# Mutating a minibinder against a bacterial DUF3060 protein

The starting design was a 70-residue minibinder that rested a short strand and two helices against a bacterial DUF3060 domain-containing protein. All structures here were modelled, and their binding was predicted rather than measured.

Target: MKNQIASLALLLSLGASGLLHAAPAGAGDTGEVVESDGNISIEGTNVERSFVGTGGQLQIVGSNNRITVTGPLTSVSVEGAGNIVQVDAVKRVEITGANTKVYYKSAPTKNGRPASSVTGIGSSVSKR

Starting binder: SNYTVVTITGEELAELLMLRQQRLDNNQIIRETEDGEERAEAERLHAEAKMEFKSTVRGKKARAAAERAA

Co-folded model of the target and the binder:
């Protein structure tokens, strides 16, 4: 019953990590990664991964993820807090949440910058 | 290219992060649970939290745009 697990986490004497550390080798990495048709989707916490982009979409949902993509992307969408994303070429970027940074090398647009929409607090899209 | 920023309050951010956490919690159940009723319920709740997060963000963007026009 997952309500009991949430209740134990609320006691806080069990620590802030809850059930996140099920396996020592993968401790702190809780996430799902799906790659399909050139699209990359990450949903998790503390995921540190590198991928090769082939013109598709990158979607990240979660906290404290550190993602690097080499090669072109059409779009990047990040939802959550404390995510750091490094990409090469991208046309569009959307960030929703807090303290999330997206860094890009180039953009295939007229002014060399991706079209960007940032909702939240302390997030940005910057050239590296 | 365009760069737009919609700043939200700390309370609005907390709401969005709570919905995101609900989505992540149910995703964990999906990964750890074999096919069955518990997994199916987690899949439904995951999808609902995802949709509610997106709808909430869309509403906050629309409100911010309306306030700028006034």
């Amino acid at each position: 019953m997952k309500n009991q697990i949430a209740s134990l986490a609320l006691l806080l004497s069990l620590g802030a990590s809850g059930l996140l550390h099920a396996a020592p080798a993968g401790a702190g990495d809780t996430g799902e990664v799906v790659e399909s048709d050139g699209n990359i989707s990450i949903e998790g916490t503390n995921v540190e991964r590198s991928f090769v982009g082939t013109g598709g979409q990158l979607q990240i949902v979660g906290s404290n993820n550190r993602i690097t993509v080499t090669g072109p992307l059409t779009s990047v969408s990040v939802e959550g807090a404390g995510n750091i994303v490094q990409v090469d070429a991208v046309k569009r970027v959307e960030i929703t949440g807090a303290n999330t940074k997206v860094y890009y090398k180039s953009a295939p647009t007229k002014n060399g910058r991706p079209a960007s929409s940032v909702t939240g607090i302390g997030s940005s899209v910057s050239k590296r | 290219s365009n760069y737009t920023v919609v700043t939200i309050t700390g309370e609005e951010l907390a709401e969005l992060l709570m919905l995101r956490q609900q989505r992540l919690d149910n995703n964990q159940i999906i990964r750890e649970t074999e096919d069955g009723e518990e997994r199916a319920e987690a899949e439904r709740l995951h999808a609902e939290a995802k949709m509610e997060f997106k709808s909430t963000v869309r509403g906050k963007k629309a409100r911010a745009a309306a306030e700028r026009a006034a």

The binder's N2, T4 and V6 paired backbone to backbone with target S116, V118 and G120, like an extra strand on a sheet. Its first helix laid L13, L17 and R20 across a glycine-rich surface, while R23 formed salt bridges with target E43 and E79. From the second helix, H46 reached target E43, F53 and V57 covered target T96, and K61 paired with target E94.

1. The Y3H mutant was predicted to bind more weakly than the starting design. On the binder's strand, Y3 had lain against target S116, V118 and V125 and hydrogen-bonded to the V125 backbone. The mutant could not be placed reliably, but the shorter histidine probably lacked the reach to do both jobs. The original remained the working design.

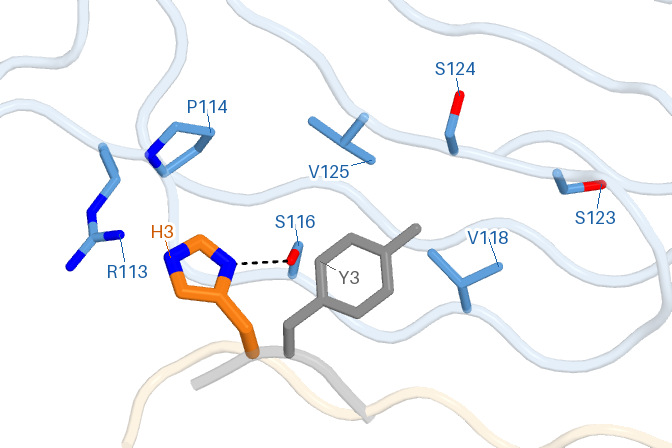
Y3H near target S116, V118 and V125, with the old side chain gray, the new one orange and target residues blue. In every panel, a dashed line is a polar contact in that particular model; the text counts only contacts that most of the models share.

2. With R23K and E32R in the binder's first helix, predicted binding went down. R23 had bridged target E43 and E79 while leaning on V61, whereas binder E32 had no lasting contact. Lysine keeps the charge but may span two carboxylates less well than arginine. With two mutations and no dependable pose, that explanation stayed tentative.

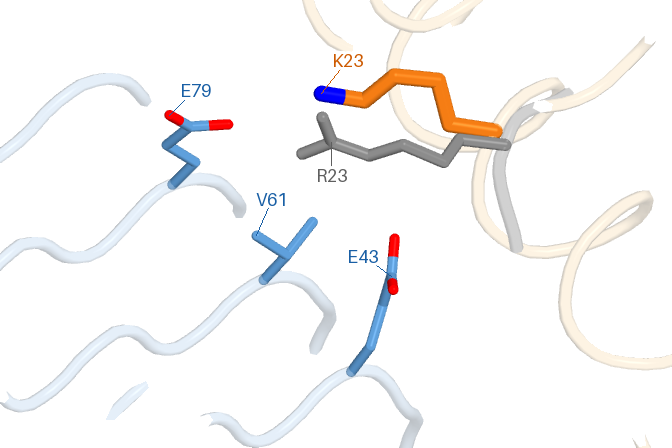
R23K laid onto the earlier pose, beside target E43, V61 and E79.

3. T4E with I29V presumably made the binder inferior to the working design, judging by the prediction. T4 had held target S116 and V118 through its backbone, and I29 had made no regular contact. The mutant's placement was uncertain, and the old contacts did not reveal which mutation hurt.

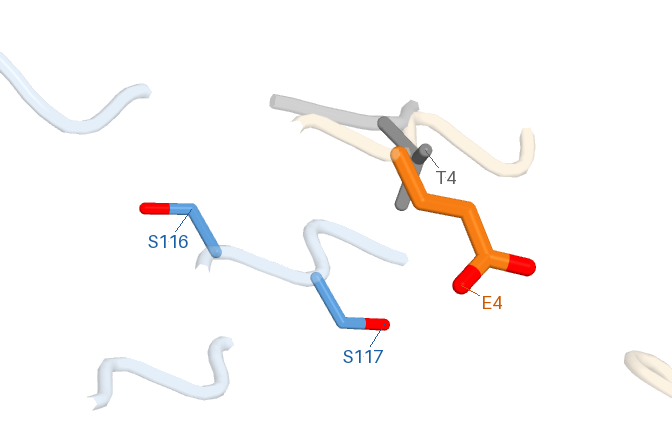
T4E beside target S116 and S117.

4. I read L17Y with I29F as a predicted loss for binding. L17 had nestled against G80 in a target loop, where a larger aromatic ring may have been hard to accommodate. No clear pose emerged to confirm this, and the change at binder position 29 could also have contributed.

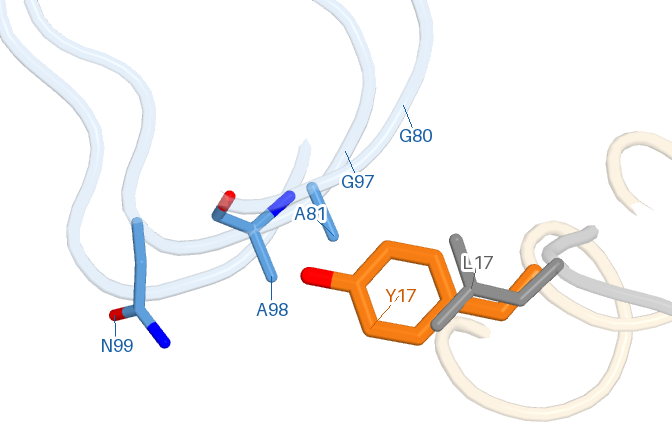
L17Y laid onto the earlier pose, near target G80, A81, G97, A98 and N99.

5. For A47L, modelled binding held steady against the working design. Neither alanine nor leucine at this second-helix position kept in touch with the target, so the added hydrophobic surface apparently had nothing to cover, even though the pose shifted. A47 was retained.

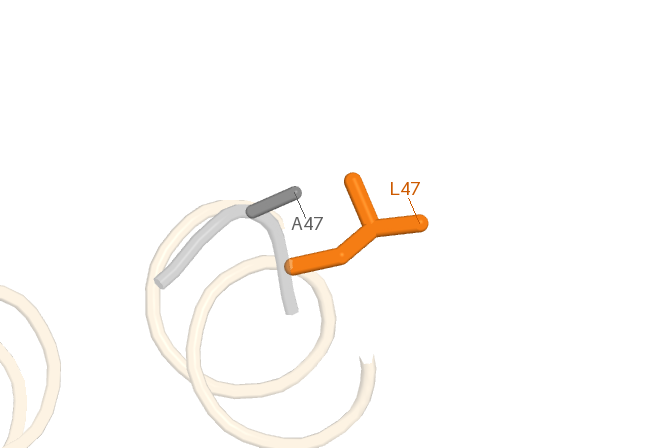
A47L, with no target residue close enough to be drawn.

6. Introducing N27G into the binder lowered its predicted affinity. N27, in the first helix, had only grazed target E32 and E43, so lost contacts offered little explanation. Glycine can loosen a helix, but the mutant gave no trustworthy pose in which to look for such an effect.

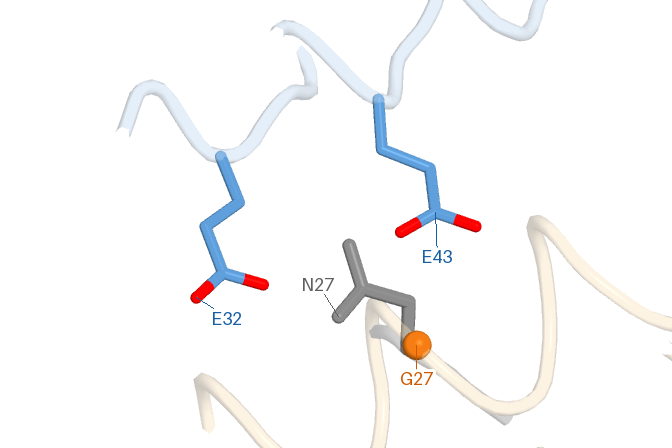
N27G laid onto the earlier pose, near target E32 and E43.

7. The T4V mutant's computed binding was on par with that of the working design, although its placement was uncertain. T4 had bonded to target S116 and V118 through backbone atoms, which valine, similarly branched and comfortable in strands, could plausibly supply as well. The mutation was not kept.

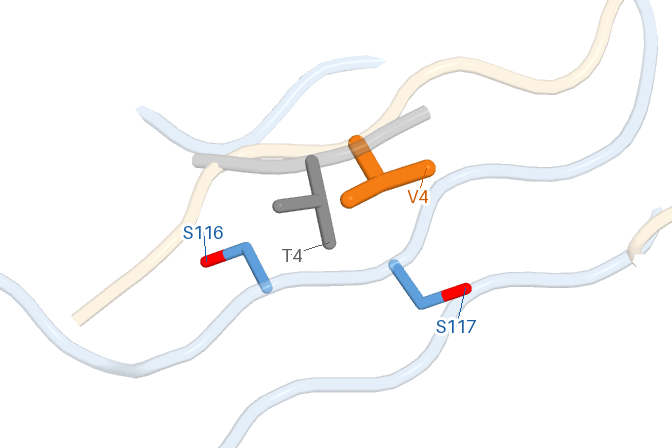
T4V beside target S116 and S117.

8. With N2D, T4E and K60Y together, predicted binding went up. Binder D2 added a salt bridge to target R113, and E4 rested against target S117 and hydrogen-bonded to it, both preserving their backbone pairing. Y60, like the lysine before it, had no stable partner on the target. Hydrogen bonds from binder S1 and R20 to the backbones of target R113 and G62, respectively, disappeared. The new polar contacts may have outweighed those losses, but no mutation was isolated, and T4E had fared worse alongside I29V. All three entered the working design.

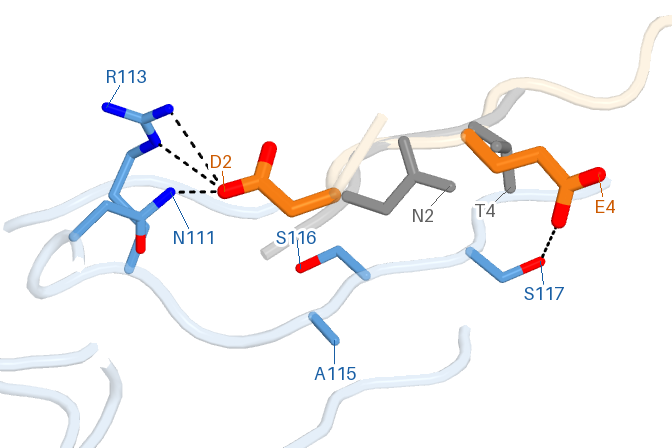
T4E and N2D beside target N111, R113, A115, S116 and S117.

9. I8W with F53M was expected to make the binder far inferior to the new working design. I8, in the loop after the strand, had sat against target G120, and F53 had covered target E79 and T96. Tryptophan may have crowded the first site while methionine removed a flat ring from the second. Without a reliable pose or separate mutants, the blame could not be divided.

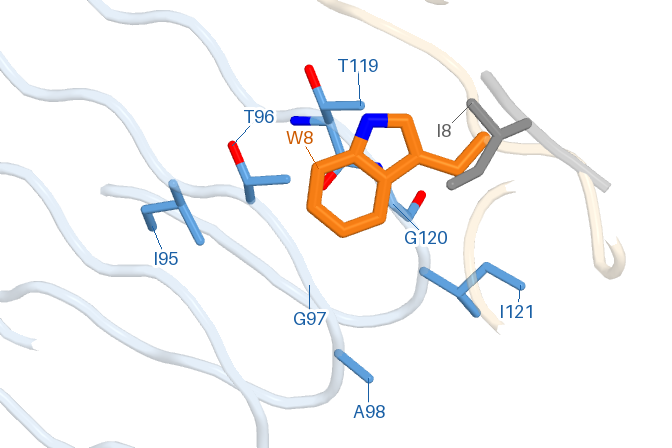
I8W laid onto the earlier pose, near target I95 to A98 and T119 to I121.

10. As I saw it, G10W was a non-event for predicted binding. Glycine at the start of the first helix had only brushed target I121, and tryptophan settled against it. That extra hydrophobic contact brought no evident benefit, so G10 stayed.

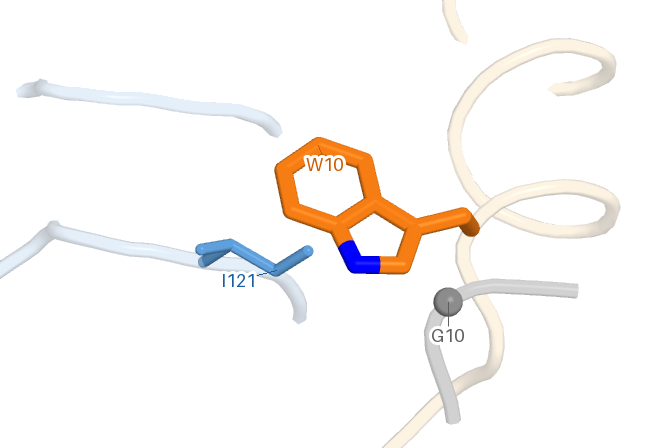
G10W beside target I121.

11. For D25E, computed binding stayed level with the working design. This first-helix mutation lengthened the side chain without altering its charge, and neither version engaged the target consistently. It was not carried forward.

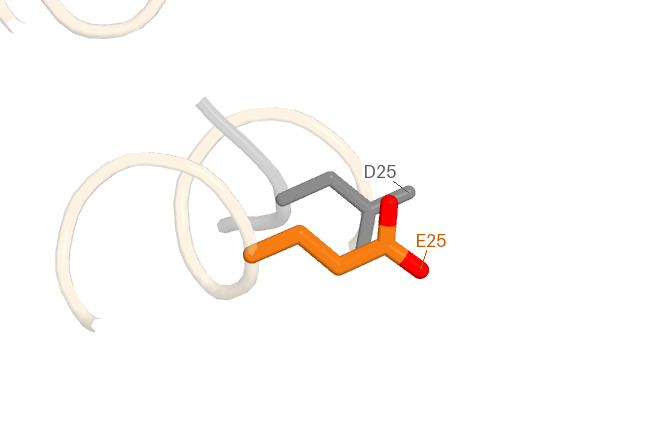
D25E, with no target residue near enough to be shown.

12. Introducing K61H sharply lowered the binder's predicted affinity. K61 had reached from the second helix to form a salt bridge with target E94. Histidine is shorter and mostly uncharged at neutral pH, so it probably could not maintain that pairing. The mutant found no convincing position on the target.

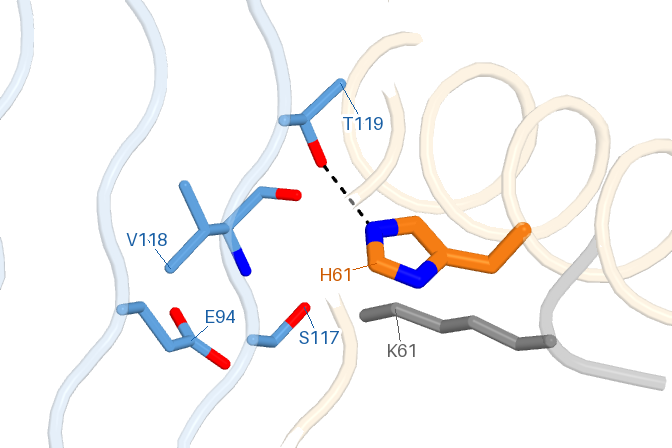
K61H near target E94, S117, V118 and T119.

13. The mutant combining N27G and Q28E was predicted to bind more strongly than the working design. By this stage, binder N27 hydrogen-bonded to target E32 and lay against target E43. G27 merely skimmed E43, position 28 had no persistent contact before or after, and the pose shifted. These contacts did not explain the gain. Since N27G alone had hurt the starting design, its effect may have depended on Q28E or on the mutations adopted in between. Both changes joined the working design.

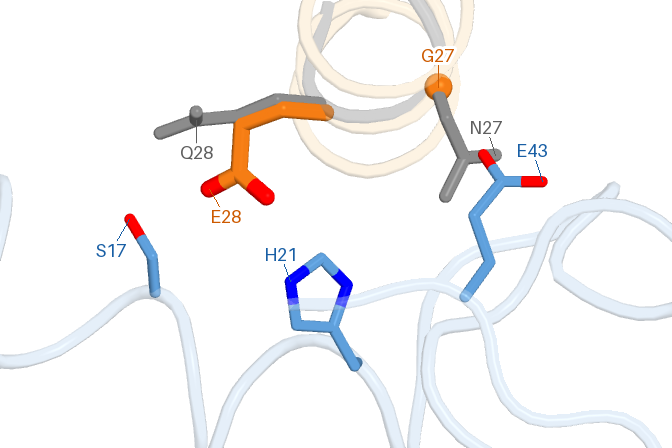
N27G and Q28E, with the old binder laid onto the new pose and target S17, H21 and E43 drawn.

14. With R20V, predicted binding rose by a wide margin. Arginine in the first helix had touched target G62 and G80 and hydrogen-bonded to S63. Valine kept only the G80 contact, while binder L24 traded target V61 for G44. A compact hydrophobic residue may have let the helix sit more comfortably on these glycines, which have no side chains and leave their backbone exposed. V20 became part of the working design.

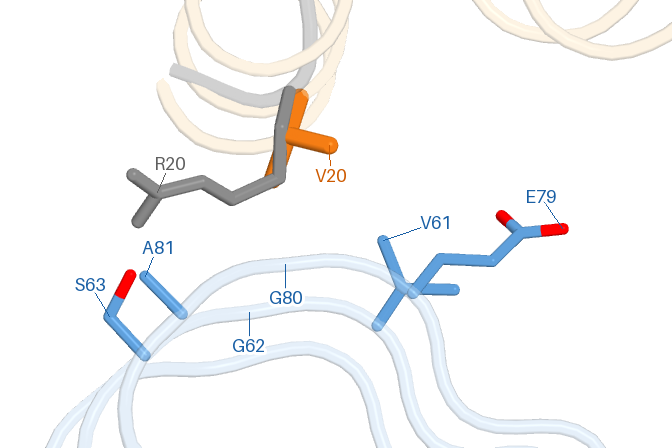
R20V among target V61, G62, S63, E79, G80 and A81.

15. V20F with E28D left the binder far inferior to the working design in the prediction. F20 spread over target V61, G62, E79 and G80, but binder E4, I8 and L17 lost their packing against target S117, T119 and G80, respectively. Position 28 still had no regular partner. The ring may have propped the binder away from its other contacts, although an effect of aspartate, a poorer helix former, could not be excluded.

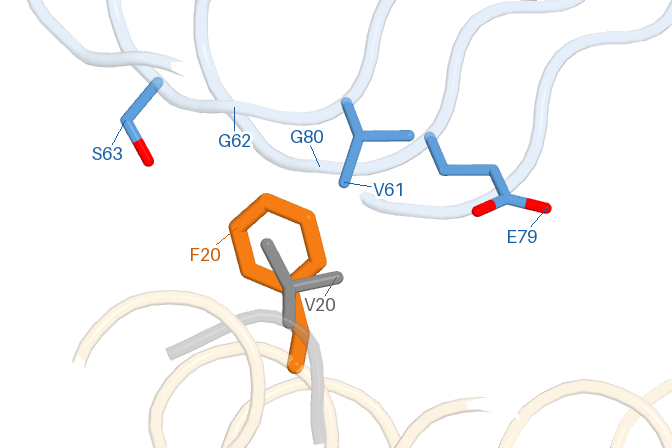
V20F among target V61, G62, S63, E79 and G80.

16. I took V6H, L17D and H46K together as a loss for modelled binding. H6 preserved the backbone bonds to target V118 and G120 and the contact with T119. K46 replaced histidine's hydrogen bond and packing at target E43 with a salt bridge. D17, however, let go of target G80, while binder E4 and I8 lost hold of target S117 and T119. Putting a charge in place of a packing leucine was a plausible cause, but it was not tested alone.

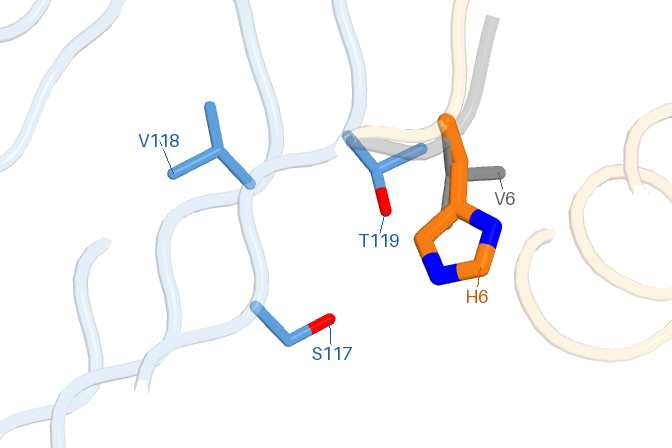
V6H beside target S117, V118 and T119.

17. For Y3N with R23F, predicted binding deteriorated relative to the working design. N3 hydrogen-bonded to target S116 but gave up tyrosine's contacts with V118 and V125. F23 lay against target E43 and V61 but could not form arginine's salt bridges. The pose moved, with binder R31 gaining a salt bridge to target E43 and H46 no longer packing there. The new pairing apparently did not make up for the losses.

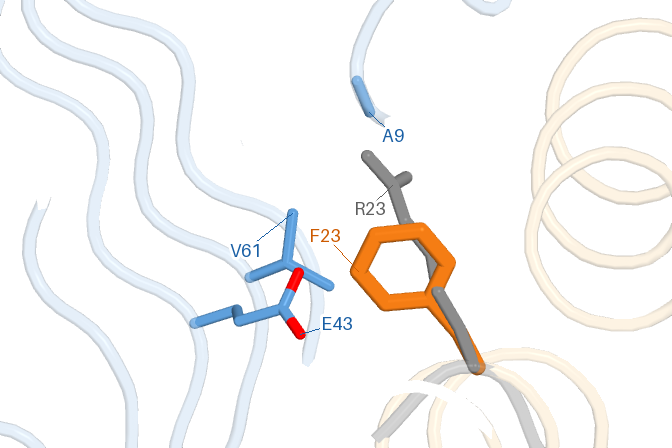
R23F, with the old binder laid onto the new pose and target A9, E43 and V61 drawn.

The best design overall was mutant 14, carrying N2D, T4E, R20V, N27G, Q28E and K60Y. It was predicted to bind far better than the starting design, and its interface was modelled with confidence.

Final binder: SDYEVVTITGEELAELLMLVQQRLDNGEIIRETEDGEERAEAERLHAEAKMEFKSTVRGYKARAAAERAA

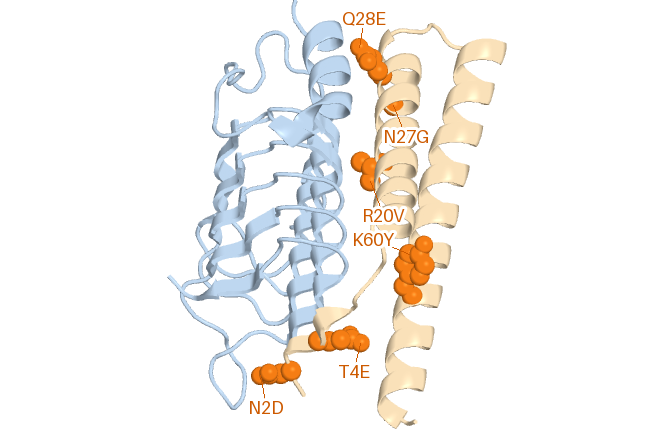
The whole final complex, with the target pale blue, the binder pale orange and side chains that differ from the start as orange spheres.

Against this target, the predictions favored a binder that paired its backbone with target S116, V118 and G120 through positions 2, 4 and 6. Tyrosine was preferred at binder position 3, where it reached target V125. Acidic residues at 2 and 4 met target R113 and S117, though their benefit appeared only in combination with K60Y. Likewise, glycine at 27 was favored only when it arrived with E28.

Over the target's glycine-rich surface, the favored design used aliphatic side chains: I8, L13, L17, L24 and especially the small V20, the only single mutation predicted to improve binding. Binder F53 and V57 covered target T96. The target's glutamates were met by basic or polar partners, with binder R23 and H46 at E43, R23 and K54 at E79, and K61 at E94.

The predictions argued against histidine at binder positions 3 and 61. With less certainty, because the mutations came in groups, they also disfavored replacing R23 or F53, putting a charge at 17, or adding aromatic bulk at 8, 17 or 20. Overall, they favored an intact strand pairing, modest hydrophobic side chains over the glycines, and long, positively charged ones facing the glutamates.